The target is a DUF1508 domain-containing protein from Gammaproteobacteria: MSRFELNKSDDGKFNFSLKGDNGETLLVNSKPYFSKGSAMSDISSIRNNCEYEDRYERKEANGKYFFNLQAANHAVLGVSEEYPNEQMLEDAIALAKSQGTTGDIQASA

The starting binder is a nanobody: QVQLQESGGGLVQPGGSLRLSCAASGTLSKYFSTGWYRQAPGKERELVASIFSSGRTYYAESVEGRFTISRDNVKNTLYLQMNSLKPEDTAMYYCRDRFTDSWGQGTQVTVSS

Folding the sequences together gives this model.
Amino acid sequence: MSRFELNKSDDGKFNFSLKGDNGETLLVNSKPYFSKGSAMSDISSIRNNCEYEDRYERKEANGKYFFNLQAANHAVLGVSEEYPNEQMLEDAIALAKSQGTTGDIQASA
Amino acid sequence: QVQLQESGGGLVQPGGSLRLSCAASGTLSKYFSTGWYRQAPGKERELVASIFSSGRTYYAESVEGRFTISRDNVKNTLYLQMNSLKPEDTAMYYCRDRFTDSWGQGTQVTVSS
Repeated sequence: MSRFELNKSDDGKFNFSLKGDNGETLLVNSKPYFSKGSAMSDISSIRNNCEYEDRYERKEANGKYFFNLQAANHAVLGVSEEYPNEQMLEDAIALAKSQGTTGDIQASA
Repeated sequence: QVQLQESGGGLVQPGGSLRLSCAASGTLSKYFSTGWYRQAPGKERELVASIFSSGRTYYAESVEGRFTISRDNVKNTLYLQMNSLKPEDTAMYYCRDRFTDSWGQGTQVTVSS
């Protein structure tokens, strides 16, 4: 079951993650948020952007593969895990495309 | 921020074993993977093993069957059990946390006959 998880950290800032139905984290926020509303706004943006191929910026670093998910204006909405090969990267992108539209949000206080 | 400190390296004969530990100053991320990398003199840093948020593991082909990665979430410690060590395993070994983009200082493993 895919879902967003929204958490408030000890420093008072908010973070989110997108969990795929395979139990793995597909995306997390690119930077922490000062308000819950700002985090929710970017979660909504992910839902509106994740289905489109041109929103995925593929990157390589440290011998590993990862992607950023962007809005149409190129703002980074989320960052991915580092994958050891291109096949795992493309599998993760495929899951983000199909499961990033989920309406399920689990919020912790 | 998470600070990472590796330990357990040393000098060992071929065929020997070592267990590396990576202690974290805070909670190891449940969002993204943690893993071990190594760098031999004159070579690029390479991935050795990763453990993903789901518990799924990945091993470089050169170490599969000989090395085992594990994580103790209570102690916030990542481990690498290295068995059947070969001279080719000689390197500085680093732990990494993807979520915080953190690296440890490294621990030297030397395998010599």

All structures and outcomes here are computed, not measured, and come from predicting each complex and rating its interface. Numbering is sequential along each chain and follows no antibody scheme.

The site spans target strands (including S17, K19 and V28), two loop stretches (N22 to T25 and S80 to N85) and the helical residues M88 and D91. The binder's CDR1 starts out across the strands and loops, its CDR2 between target E24 and M88, and its CDR3 by target V28 and E82. Each step edits the reference, meaning the best binder so far.

Step 1 changes Y to V at position 58, where the CDR2 tyrosine rests on target P84. What is the expected effect on binding? It is probably diminished, so the starting design remains the reference. Valine touches target P84 and also M88, so lost contacts do not explain the result. A broad ring may cover this surface better.

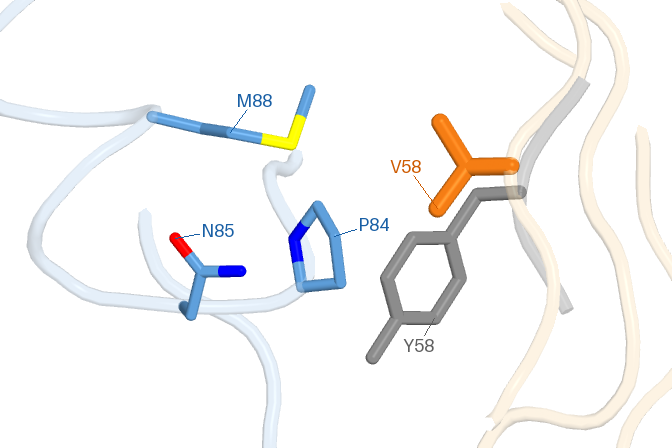
Y to V at position 58 near target P84 and M88, with the old side chain gray, the new one orange and target residues blue. Here and below, any dashes link polar atoms that lie close in one sampled model; only those that persist from model to model count as bonds in the text.

Step 2 changes Y to E at position 31 in CDR1. The tyrosine lies against target S17 and V28, hydrogen bonds to N7 and has a backbone hydrogen bond with T25. Is this an upgrade? Yes, a predicted upgrade, and it becomes the reference.

Glutamate keeps the backbone bond, hydrogen bonds to target S17 and T25, and forms a salt bridge with target K19. Two hydroxyls and a positive charge suit a carboxylate. They apparently outweigh the like charge of nearby target E5 and the loss of binder F32's contact with target V79.

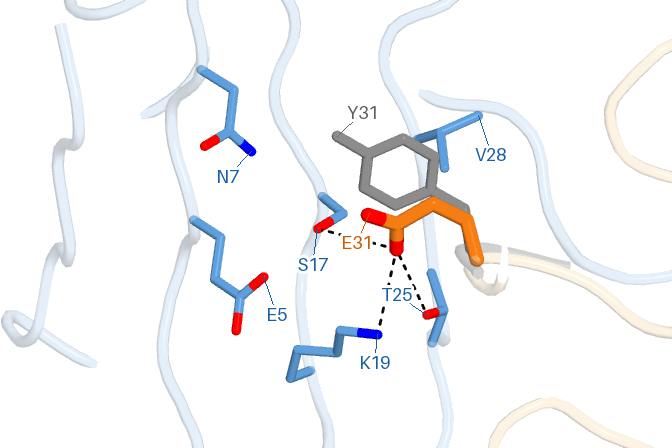
Y to E at position 31, with target E5, N7, S17, K19 and T25.

Step 3 changes F to V at position 32 and S to M at position 53. The phenylalanine nestles among target T25, V28, S80 and E81, while the serine hydrogen bonds to the backbone of target T25. Do these edits improve the fit? No, predicted binding worsens greatly. The binder cannot be placed reliably, so new contacts are unknown. Valine may leave a gap, or methionine may crowd the target loop.

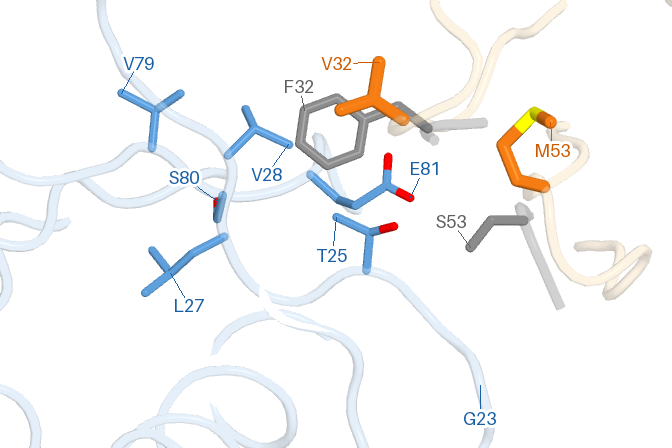
F to V at position 32 and S to M at position 53, with target T25, V28, S80 and E81.

Step 4 changes S to G at position 54 in CDR2 and R to N at position 98 in CDR3. The serine hydrogen bonds to target E24. The arginine has a salt bridge with target E82, touches E81 and bonds to the backbone of S80. Would this binder hold on more firmly? Yes, it is predicted to, and both edits join E31 in the reference.

Glycine only grazes target N22, G23 and E24, asparagine finds no lasting partner, and binder R96 loses its salt bridge with target E82. However, binder R56 gains a salt bridge with target D91 and packing against M88, and binder K30 gains a backbone hydrogen bond with target K19. Small, flexible glycine may let CDR2 settle toward the helix, but neither edit can be credited alone.

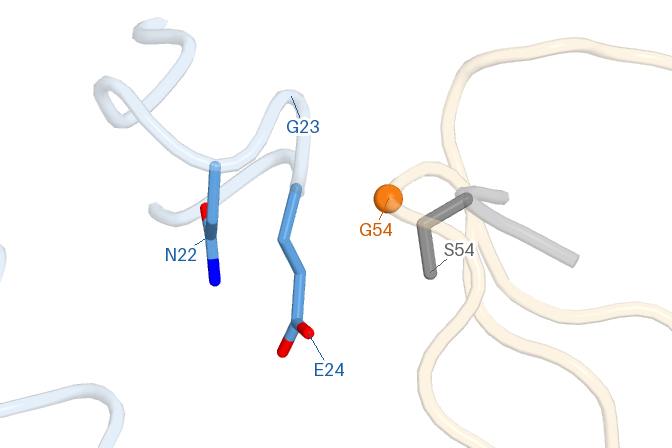
S to G at position 54, with target N22, G23 and E24.

Step 5 changes E to Y at position 31 and G to S at position 54, restoring two starting residues. The glutamate engages target S17, K19 and T25, and the glycine skims the loop around target G23. What should we expect of binding? It is probably diminished, and the reference stands.

The hydrogen bonds to target N7 and E24 return, but the salt bridge with K19 goes, and binder R56 lets go of target M88 and D91. Since binder N98 is still present, it seems insufficient by itself to bring R56 to the helix.

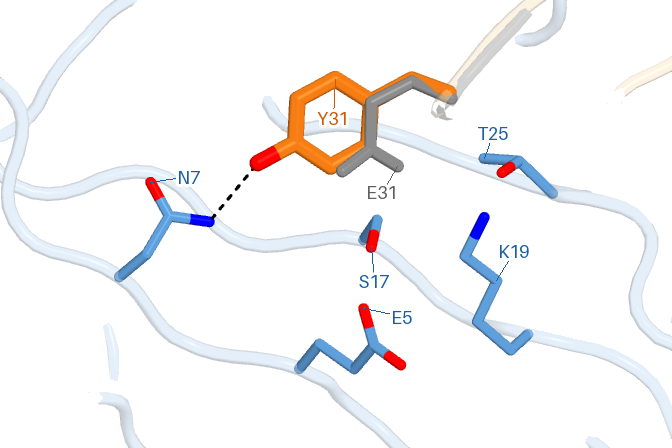
E to Y at position 31, with target N7, S17, K19 and T25.

Step 6 changes E to Y at position 31 and S to R at position 53. The glutamate pairs with target K19, and the serine bonds to the backbone of target G23 and T25. Is the pair an upgrade? No, it is a large predicted downgrade, with no dependable bound arrangement. Tyrosine cannot supply the salt bridge, and arginine is perhaps too long for a spot so near the target backbone.

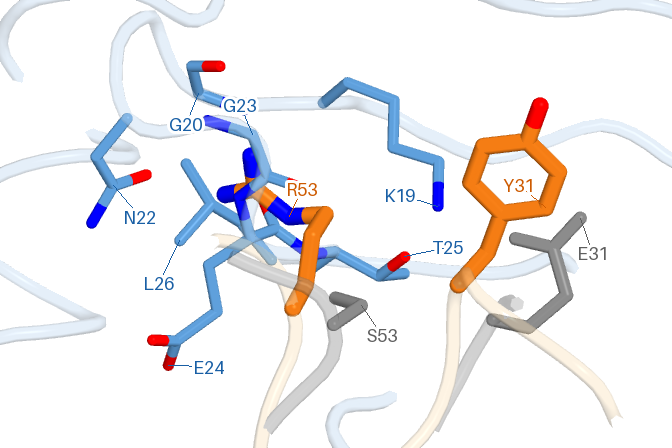
E to Y at position 31 and S to R at position 53, laid onto the reference pose by target K19, G23 and T25.

Step 7 changes R to Y at position 56 and F to L at position 99. The CDR2 arginine forms salt bridges with target E24 and D91 and lies along M88, while the CDR3 phenylalanine just brushes target V28. Does complementarity improve? No, modelled binding is far worse.

Tyrosine still touches target M88 and has a backbone hydrogen bond with E24, while leucine makes no consistent contact. Binder S53 gains hydrogen bonds, but binder F52 and Y58 lose contact with target E24 and M88, respectively. The missing salt bridges are a plausible cause, though leucine may contribute.

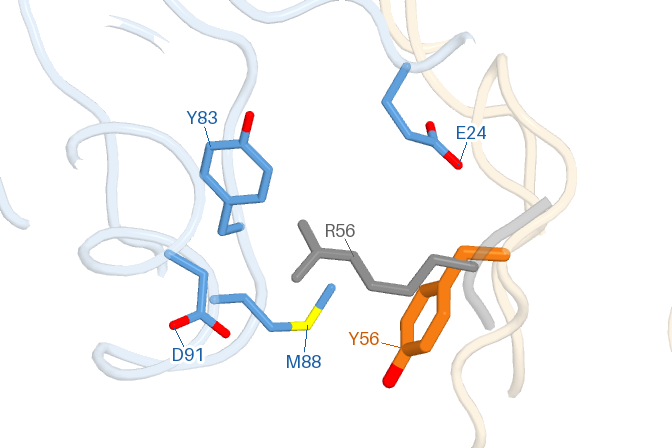
R to Y at position 56, with target E24, M88 and D91.

Step 8 changes only R to S at position 56, replacing that same link to target E24, M88 and D91. Would serine give a firmer hold? No, the predicted hold is less firm. Serine hydrogen bonds to target E24 but does not reach the helix, and binder F52 and Y58 lose the same contacts as in step 7. Binder R96 regains target E82, apparently too little in return. Spanning the two acidic residues seems to take both length and positive charge.

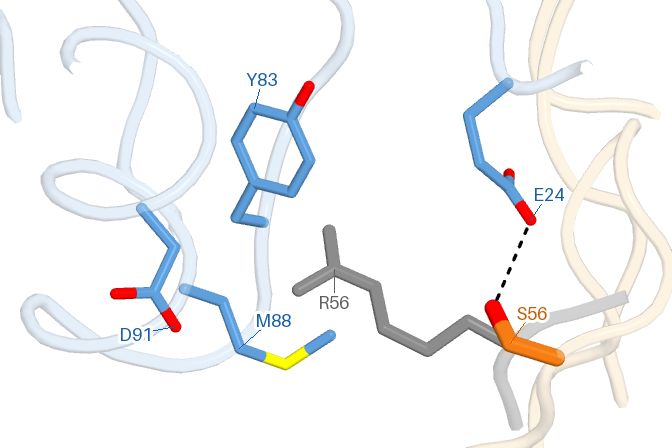
R to S at position 56, with target E24, M88 and D91.

Step 9 changes Y to M at position 58, where the reference's tyrosine now covers both target P84 and M88. What is the expected outcome? Binding is probably much diminished. Methionine touches the same two residues, but binder R56 loses target M88 and D91. The rigid ring may help position that arginine in a way a flexible chain cannot.

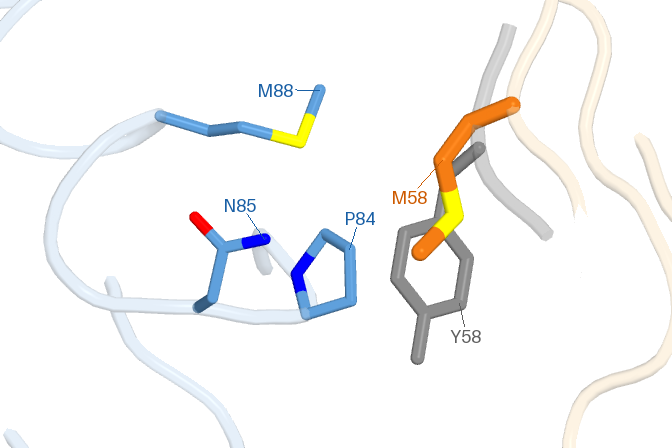
Y to M at position 58, with target P84, N85 and M88.

Step 10 changes F to Y at position 32 and G to T at position 54. The phenylalanine sits against target T25, V28 and E81, and the glycine lightly meets target N22 to E24. Is this an upgrade? No, the prediction is a steep downgrade, and the binder's placement is uncertain. Both edits add bulk and a hydroxyl where room may be scarce, and either could be responsible.

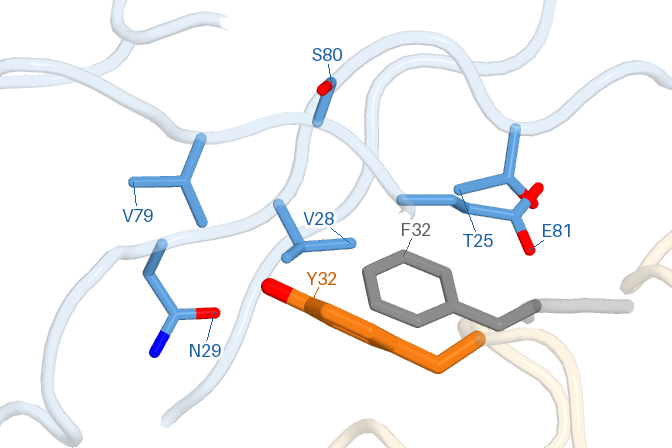
F to Y at position 32, with target T25, V28 and E81.

Step 11 changes F to Y at position 52 and R to S at position 56. The CDR2 phenylalanine contacts target E24, E81, Y83 and M88, and the arginine bridges target E24 and D91. Do the surfaces match better? No, predicted binding worsens. Tyrosine keeps the ring's partners, while serine offers only a hydrogen bond to target E24. The loss resembles that from serine alone, suggesting that tyrosine's extra hydroxyl changes little.

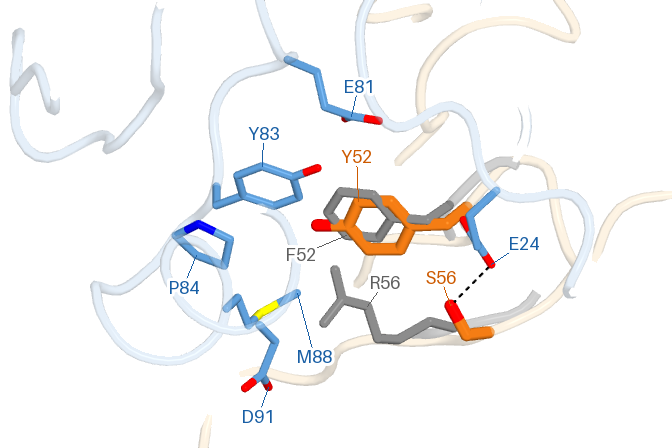
F to Y at position 52 and R to S at position 56, with target E24, Y83, M88 and D91.

Step 12 changes F to K at position 32 and R to K at position 56. The ring lies on target T25, V28 and E81, and the arginine reaches target E24, M88 and D91. Would two lysines grip the target more firmly? No, the modelled grip is far weaker.

Binder K32 touches target E81 and bonds to the backbone of S80, but leaves T25 and V28. Binder K56 has only a backbone hydrogen bond with target E24. Positive charge alone does not reproduce arginine's contacts here, though lost packing at position 32 may matter as much.

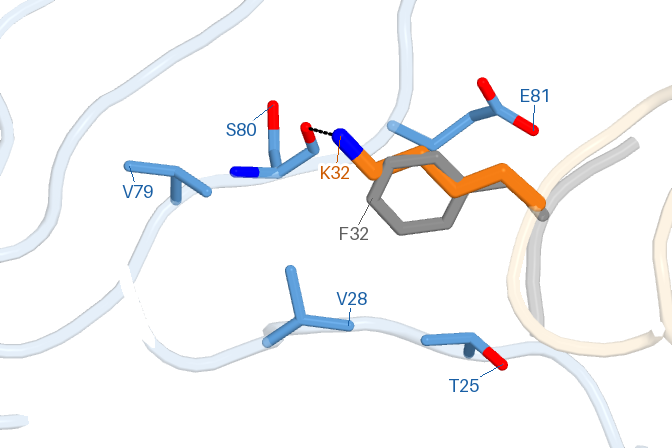
F to K at position 32, with target T25, V28, S80 and E81.

Step 13 changes F to I at position 52 and G to D at position 54. The ring sits among target E24, E81, Y83 and M88, with the glycine at the edge of target N22 to E24. How is binding expected to respond? It probably falls sharply, and no trustworthy complex emerges. Isoleucine lacks the flat aromatic face, and aspartate may repel target E24, but these effects cannot be separated.

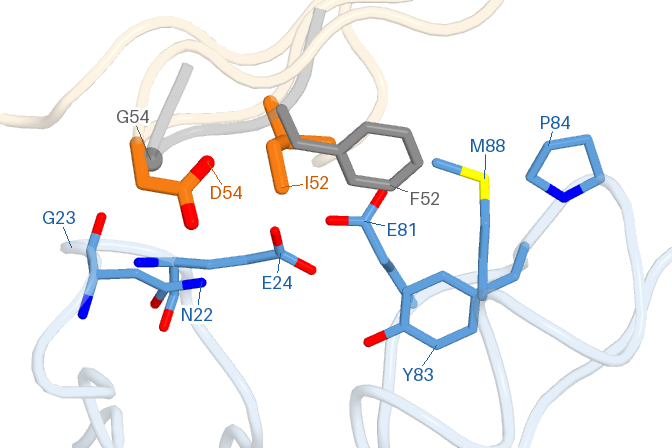
F to I at position 52 and G to D at position 54, laid onto the reference pose by target E24, E81, Y83 and M88.

Step 14 changes Y to E at position 58, replacing the ring over target P84 and M88. Is glutamate an upgrade here? No, it is a large computed downgrade, with no settled binding position. Proline and methionine offer a carboxylate no charged partner, so pulling it out of water against them is likely costly.

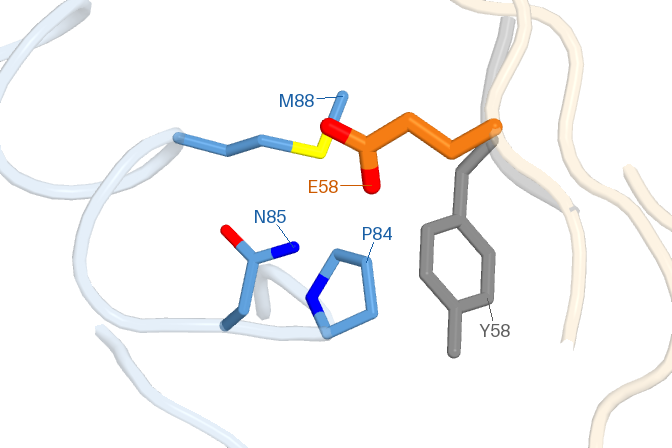
Y to E at position 58, laid onto the reference pose by target P84, N85 and M88.

Step 15 changes Y to I at position 58, on the same patch of target P84 and M88. Does isoleucine complement it better? No, predicted binding worsens. Isoleucine keeps both contacts, but binder R56 again loses target M88 and D91. With valine, methionine and isoleucine all falling short, tyrosine's shape seems to matter beyond hydrophobicity. The contacts do not clearly explain why methionine costs more.

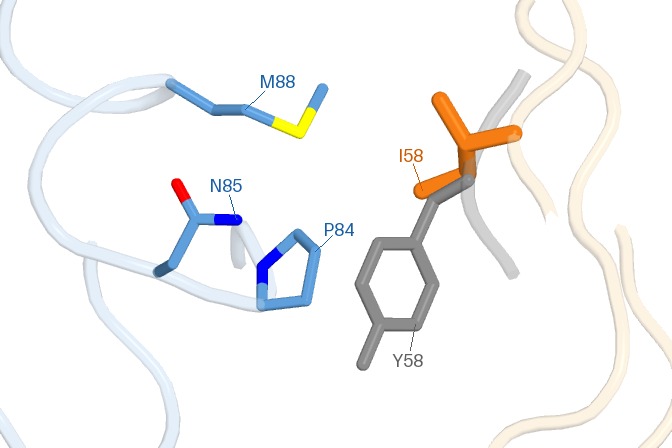
Y to I at position 58, with target P84, N85 and M88.

Step 16 changes S to R at position 33 and R to G at position 56. The CDR1 serine has side-chain and backbone hydrogen bonds with target E81, and the arginine links target E24 and D91. Would this binder hold more firmly? No, it is predicted to hold far less firmly, and its position on the target is unresolved. Glycine cannot make the salt bridges, and arginine at position 33 may be too bulky despite the acidic residues nearby.

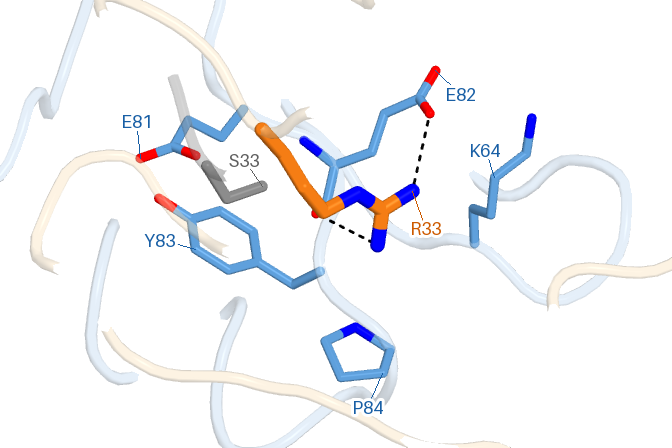
S to R at position 33, with target K64, E81, E82 and Y83.

The best design overall is the reference from step 4, with a confidently modelled interface and far better predicted binding than the start. It carries Y to E at position 31, S to G at position 54 and R to N at position 98.

Its sequence is: QVQLQESGGGLVQPGGSLRLSCAASGTLSKEFSTGWYRQAPGKERELVASIFSGGRTYYAESVEGRFTISRDNVKNTLYLQMNSLKPEDTAMYYCRDNFTDSWGQGTQVTVSS

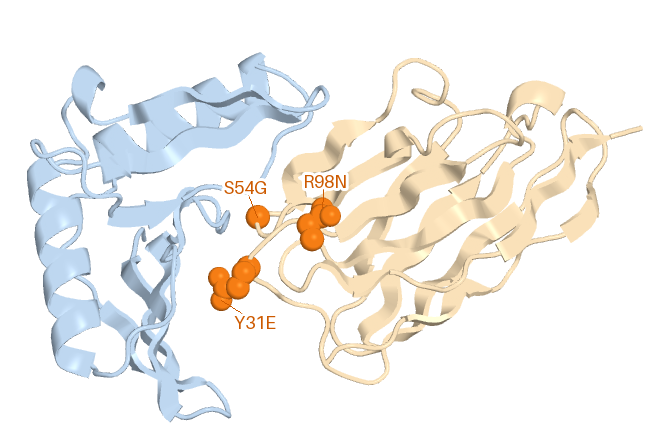
The final complex, with the target pale blue, the binder pale orange and side chains that differ from the start as orange spheres.

In CDR1, the predictions favor glutamate at position 31 to meet target S17, K19 and T25. In CDR2, they favor arginine at 56 to span target E24 and D91, and tyrosine at 58 to cover target P84 and M88. Single edits support all three preferences.

Paired edits suggest, less certainly, keeping phenylalanine at 32 against target T25 and V28, and an aromatic ring at 52 against target Y83 and M88. They also point to small residues beside the target loops: hydrogen-bonding serines at 33 and 53, and glycine at 54. CDR3's salt bridges with target E82 appear dispensable. The predictions argue against adding bulk at the small positions, trading these rings for aliphatic or charged side chains, and making any edit that draws binder R56 away from the target's helix.